Interviewer: The target is a MazG-like family protein from Clostridium, with this sequence: MKKDNLNIMGDIKLIEEMKAQLLCIIGEFYLLLTKGSNVAKDAVLECISSAMIILYLLGEKLGYSYIQIDENTKEKIRIGILDDEEDKYGSSLNKLHSHLKDRV

The starting minibinder is: SLTPAERADLERRRDEASARLIALFTADGDPNDPARNEAIGETSFELAYVIEQLQGMSTAPLQKYPGFRALYQ

This is the structural model for those sequences.
Amino acid sequence: MKKDNLNIMGDIKLIEEMKAQLLCIIGEFYLLLTKGSNVAKDAVLECISSAMIILYLLGEKLGYSYIQIDENTKEKIRIGILDDEEDKYGSSLNKLHSHLKDRV
Amino acid sequence: SLTPAERADLERRRDEASARLIALFTADGDPNDPARNEAIGETSFELAYVIEQLQGMSTAPLQKYPGFRALYQ
């Protein structure tokens, strides 16, 4: 188990790097939205996928399994469906929930 | 190695950038406002820069992000 072999100084620095990368992904995403251009389409998708990767790896470094992350995400989606009084997301939460349930 | 003055400056910048991001995220307004999106983006890059500098870490891995590169070499 990764926590059983603690390199505290190495883990701290890696976690800080991933936090900085996540901030840069967010910064790039917001900057791309100022462009409102079709040329940004692949760059936006890259930001989305890069953020997903960083969040899973960060979760792992903080002691969560990928299964724990997925199960907790599905639970939050289910709660969000029940709490979506303004129907803000329409069918999107249901689609995402179904997508994550089919993932093996 | 940071001098005490350099560390204090970076810590001030970290706190200011964090507060600015919170203010930008919690402000009422048009979610599509380009000026707001630009401010969020630039402030996010500043915070990323500062936390790397406070940890004595290279910002080289961050250079792959064009917006960061434009501001911090």

Designer: Every structure and outcome here comes from a model's prediction rather than a laboratory measurement.

Interviewer: What does the binder mutation Gln55Ala, in helix 2, do?

Designer: It is expected to enhance affinity, so this candidate becomes the working design. Glutamine rests against the target's Glu16, and alanine does too. That contact apparently needs no long side chain, and alanine's preference for helices may supply the benefit.

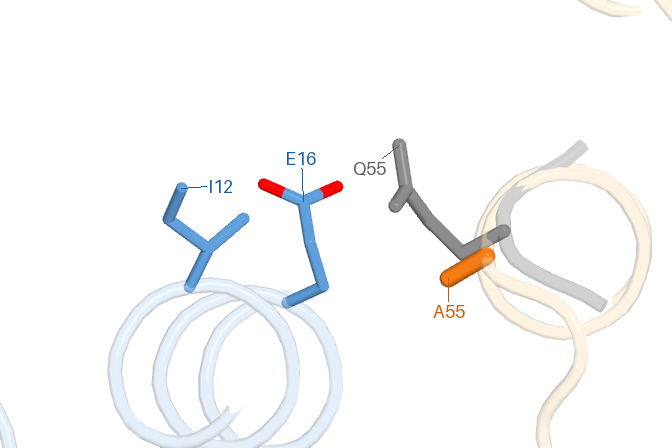
Gln55Ala, with the old side chain in gray, the new one in orange, and target residues Ile12 and Glu16 in blue. Only one of the repeated predictions is pictured each time, with dashes for its possible hydrogen bonds; the text goes by what most predictions agree on, which may be fewer bonds.

Interviewer: And Pro66Tyr, in the binder's helix 3?

Designer: The modelled interface deteriorates sharply, and proline stays. It lies against the target's Glu28, whereas the tyrosine candidate cannot be placed reliably on the target. Proline's rigid ring may help shape the start of this helix.

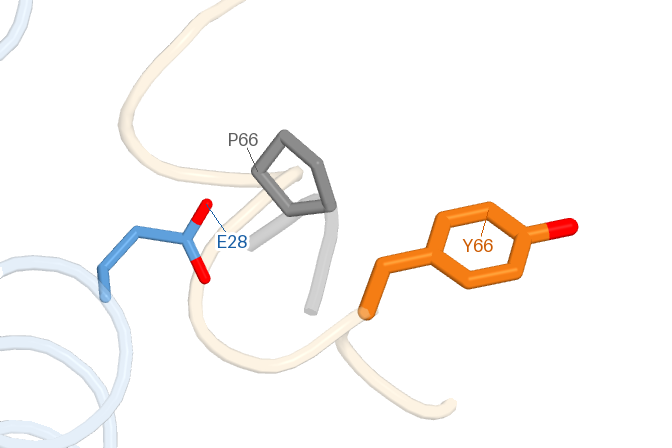
Pro66Tyr laid onto the earlier design's pose, beside target Glu28.

Interviewer: What about Gly41Ala, in helix 2?

Designer: This candidate is predicted to bind more tightly, and the mutation is kept. Glycine only grazes the target's Gly27 and Tyr30, while alanine settles against Gly27 and Leu31, although binder Glu38 loses its contact with Leu31. The added methyl group probably fills space left by Gly27's lack of a side chain, and may also steady the helix.

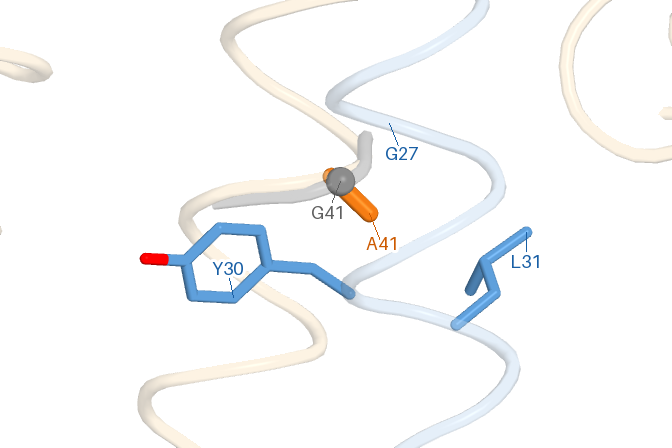
Gly41Ala with target Gly27, Tyr30 and Leu31.

Interviewer: How do Arg36Ala in helix 2 and Tyr65Trp in the following loop fare together?

Designer: Predicted affinity is essentially unchanged, so neither is kept. Arg36 skims the target's Tyr30, and alanine makes no lasting contact. Tryptophan retains tyrosine's hydrogen bond to target Gln21 and extends to Glu46, Cys47 and Ser50. Gln21 also swaps a hydrogen bond from binder Lys64 for one from the backbone of binder Pro61. The wider reach brings no net gain in this pairing.

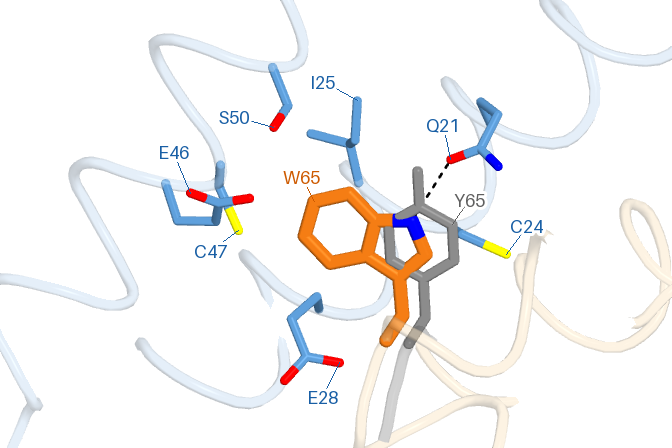
Tyr65Trp among target Gln21, Cys24, Ile25, Glu28, Glu46, Cys47 and Ser50.

Interviewer: What happens with Ser44Thr and Glu52Val, both in helix 2?

Designer: The pair is predicted to be harmless but no help, and the working design stands. Threonine sits against the target's Leu23 and Gly27, which serine only brushes. Valine has less contact with target Ala20 than glutamate has, and binder Met57 loses target Glu16. The mutations may offset each other, or both may matter little here.

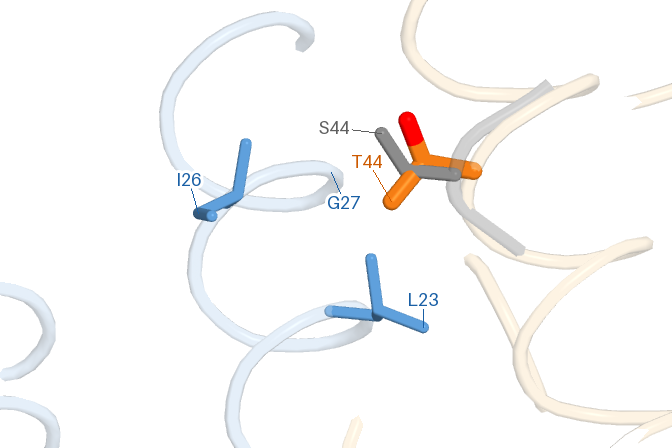
Ser44Thr near target Leu23, Ile26 and Gly27.

Interviewer: And Glu38Arg in helix 2 with Met57Gly in the loop?

Designer: The modelled interface improves, and both carry forward. Arginine leans on the target's Thr34, which glutamate hardly reaches. Glycine gives up methionine's contacts with target Lys13, Glu16 and Glu17. Elsewhere, binder Ala41 gains target Tyr30, and binder Glu52 shifts from Ala20 to Glu17. The gains may outweigh the lost loop contacts, but neither mutation can be credited alone.

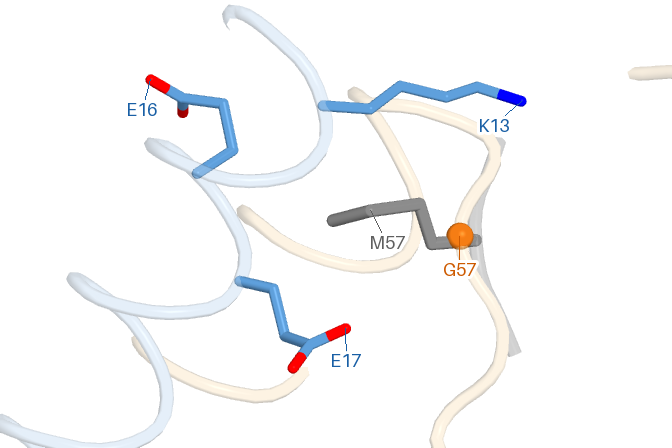
Met57Gly beside target Lys13, Glu16 and Glu17.

Interviewer: What comes of Val50Leu in helix 2 together with Gly57Ile?

Designer: They are expected to enhance affinity, and both join the working design. Isoleucine restores the contacts with target Lys13, Glu16 and Glu17, plausibly by lying along the nonpolar stretches of those charged side chains. Position 50 stays off the target with either residue. Among other shifts, binder Ser44 gains target Leu23 and binder Lys64 loses its hydrogen bond to Gln21. Refilling position 57 is a tempting explanation, but leucine could contribute through the binder's own fold.

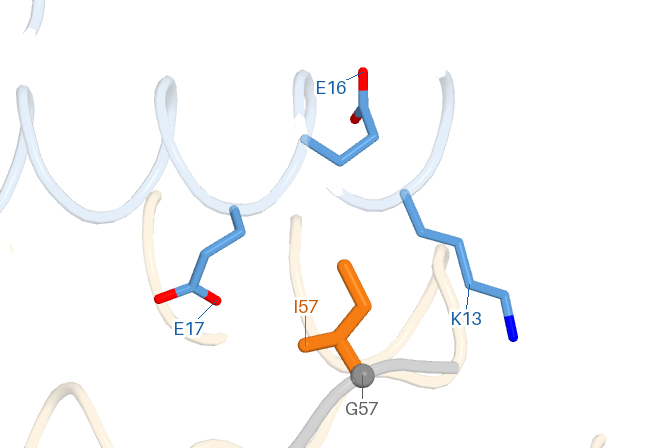
Gly57Ile beside target Lys13, Glu16 and Glu17.

Interviewer: How about Asn37Leu, in helix 2?

Designer: Expected affinity stays about level, so asparagine remains. Both residues touch the target's Tyr30, and leucine adds Leu33 and Thr34. The contacts don't explain why this extra nonpolar coverage earns nothing.

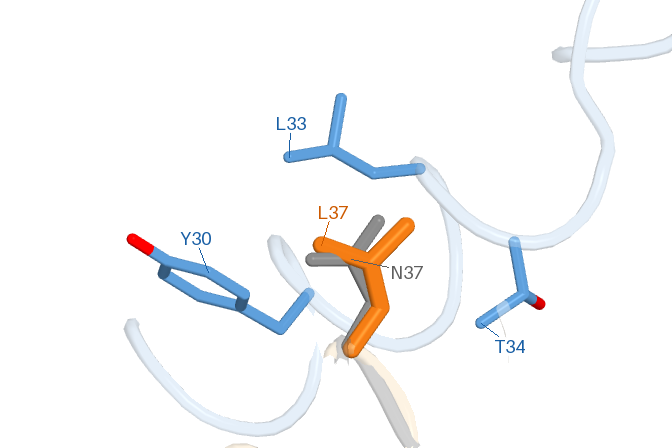
Asn37Leu with target Tyr30, Leu33 and Thr34.

Interviewer: What does Phe45Val do, further along that helix?

Designer: The candidate is predicted to bind far more weakly and is dropped. Phenylalanine spans the target's Cys24, Gly27, Glu28 and Leu31, while valine scarcely reaches Gly27. Binder Leu62 also loses target Ala20 and Gln21, and a new hydrogen bond from binder Ser44 to the backbone of target Leu23 doesn't compensate. The broad ring seems to cover a patch that a small branched side chain cannot.

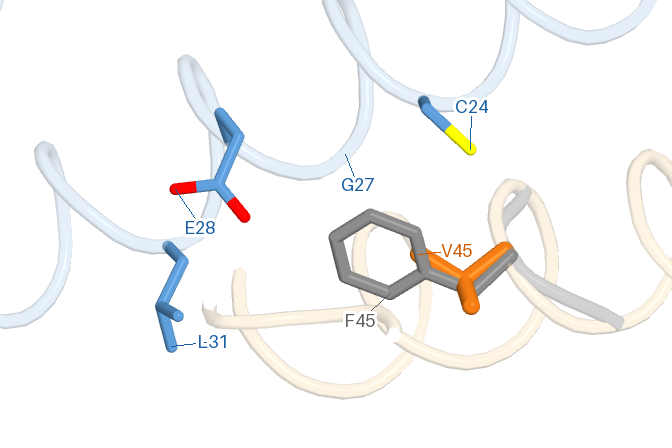
Phe45Val facing target Cys24, Gly27, Glu28 and Leu31.

Interviewer: And Pro34His, early in helix 2?

Designer: It is predicted to be neutral and isn't adopted. Proline has only a glancing contact with target Thr34. Histidine rests on that residue and hydrogen-bonds to the backbone of target Leu33, while binder Lys64 regains its bond to Gln21. Such bonds may add little when they merely replace bonds to water.

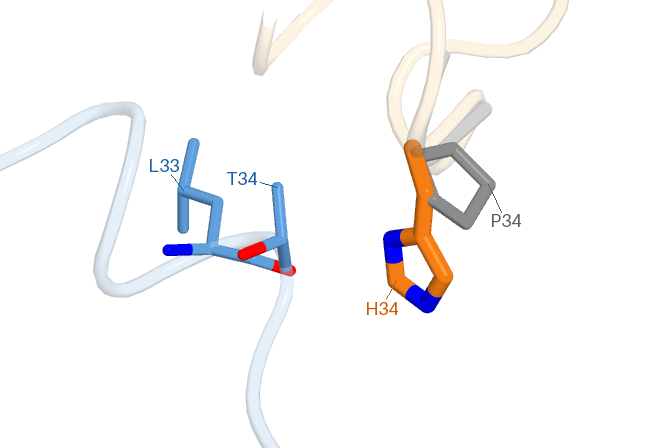
Pro34His near target Leu33 and Thr34.

Interviewer: What about Glu52Val by itself?

Designer: This time it is predicted to be helpful, and it is kept. The local contacts don't say why, since valine again has less contact with target Ala20. In the binder's loop, Pro61 regains target Glu17 and Lys64 its hydrogen bond to Gln21, but Ile57 loses Glu16, and binder Ser44 and Ala48 lose Leu23. Removing a negative charge near the target's Glu16 and Glu17 might help. If so, Ser44Thr or the different working design may mask that benefit in the earlier pairing.

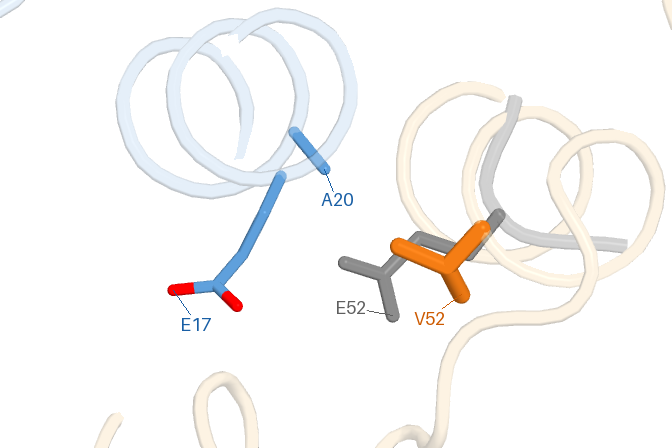
Glu52Val with target Glu17 and Ala20.

Interviewer: How does Ala41Ile fare in helix 2?

Designer: It is expected to reduce affinity, so alanine stays. Isoleucine keeps the target's Tyr30 and Leu31 but loses Gly27. Binder Phe45 and Tyr65 also lose target Glu28, though Pro66 picks it up. The bulkier side chain may keep the helices from sitting as closely.

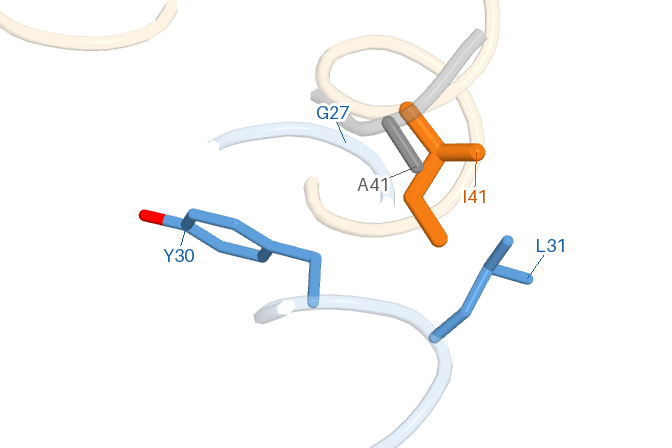
Ala41Ile facing target Gly27, Tyr30 and Leu31.

Interviewer: And Ala41Phe?

Designer: The modelled interface deteriorates here too, and the mutation is discarded. The ring touches target Gly27 and Leu31 but loses Tyr30. Further away, binder Tyr65 loses Glu28 and binder Phe68 loses Cys24. With alanine ahead of glycine, isoleucine and phenylalanine, this spot appears to suit about a methyl group.

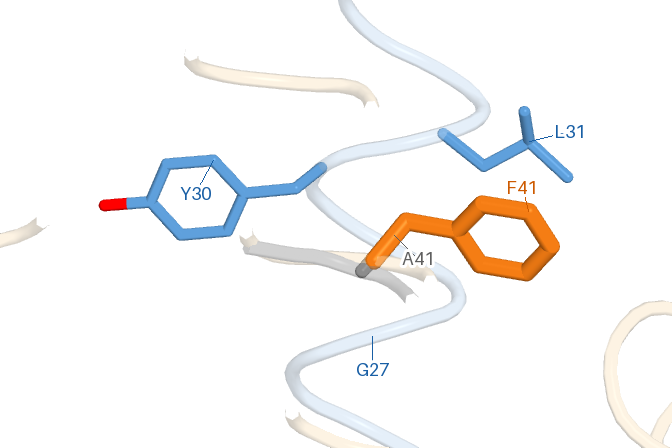
Ala41Phe facing target Gly27, Tyr30 and Leu31.

Interviewer: What happens with Asn37Val?

Designer: It is predicted to be harmful, and the working design keeps asparagine. Valine retains the target's Tyr30 and adds Thr34, but binder Ala41 loses Tyr30. Since leucine is tolerated here, the trouble may be valine's branching next to the backbone, which tends to fit helices less well.

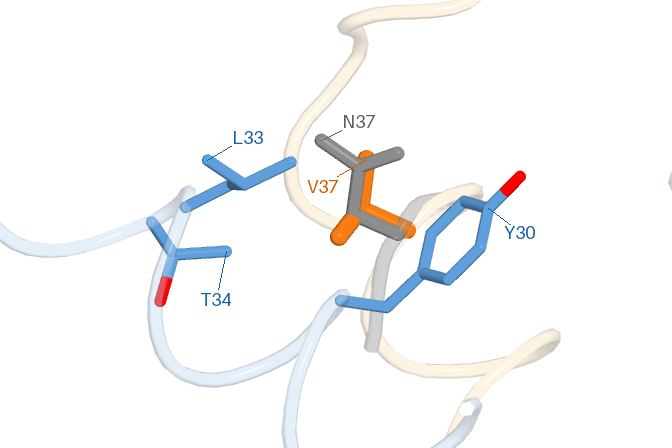
Asn37Val with target Tyr30, Leu33 and Thr34.

Interviewer: What about Phe45Ile in helix 2 combined with Gly67Ala in helix 3?

Designer: This candidate is predicted to bind more weakly, so neither carries forward. Isoleucine holds the target's Cys24 and Gly27 but gives up Glu28 and Leu31. Alanine preserves glycine's backbone hydrogen bond to target Glu28 and also nestles against it, while binder Tyr65 loses that residue. Losing the ring is a plausible cause, given Phe45Val, though the effects aren't separated.

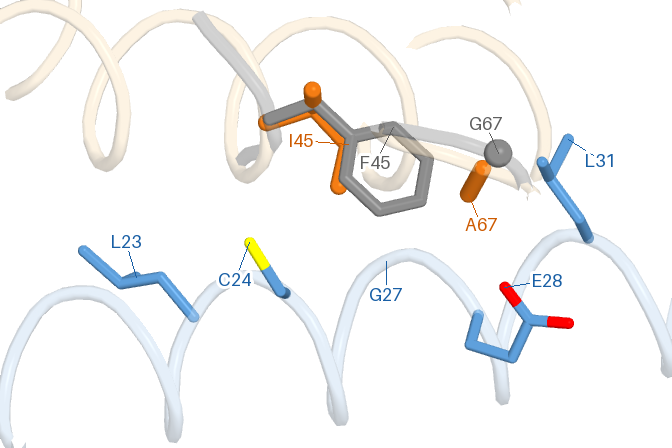
Phe45Ile and Gly67Ala with target Leu23, Cys24, Gly27, Glu28 and Leu31.

Interviewer: And Asn37Ile with Ile51Asn, both in helix 2?

Designer: They are expected to reduce affinity greatly, and both are rejected. Like valine, isoleucine at 37 touches the target's Tyr30 and Thr34 while binder Ala41 loses Tyr30. At 51, asparagine gives up isoleucine's contact with target Glu16 and only grazes Leu23. Branching at 37 and lost nonpolar surface at 51 could both contribute.

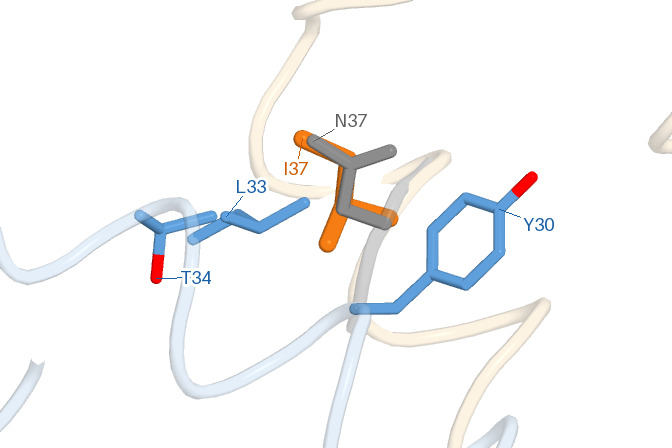
Asn37Ile with target Tyr30, Leu33 and Thr34.

Interviewer: Which design is best overall?

Designer: The working design carrying Glu38Arg, Gly41Ala, Val50Leu, Glu52Val, Gln55Ala and Met57Ile. It is predicted to bind far more tightly than the start, with a confidently modelled interface. Its sequence is: SLTPAERADLERRRDEASARLIALFTADGDPNDPARNRAIAETSFELAYLIVQLAGISTAPLQKYPGFRALYQ

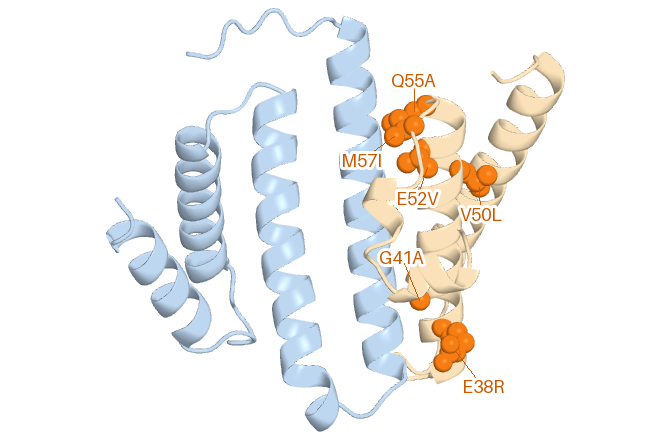
The whole final complex, with the target in pale blue, the binder in pale orange, and side chains that differ from the start as orange spheres.

Interviewer: What does this target want from a binder?

Designer: The predictions favor a largely nonpolar helix face fitted closely to the target's helix. At its center, binder position 45 suits a broad aromatic ring over target Cys24, Gly27, Glu28 and Leu31, and position 41 suits alanine against Gly27. Binder Phe25, Asn37 and Ile40 gather around target Tyr30, while binder Leu47 and Ala48 cover Leu23 and Ala20.

Toward the target's charged Lys13, Glu16 and Glu17, the favored design has nonpolar residues: Ile51, Val52, Ala55 and Ile57, although positions 51 and 57 change only in paired mutations. Beyond them, binder Leu62, Tyr65 and Phe68 meet target Cys24, binder Lys64 and Tyr65 hydrogen-bond to Gln21, and the backbone of binder Gly67 bonds to Glu28, with proline preferred just before it.

The predictions argue against shrinking the ring at 45, adding bulk at 41, placing tyrosine at 66 or valine at 37, and pairing isoleucine at 37 with asparagine at 51. They favor side chains of fitting size at the center over extra contacts at the edges.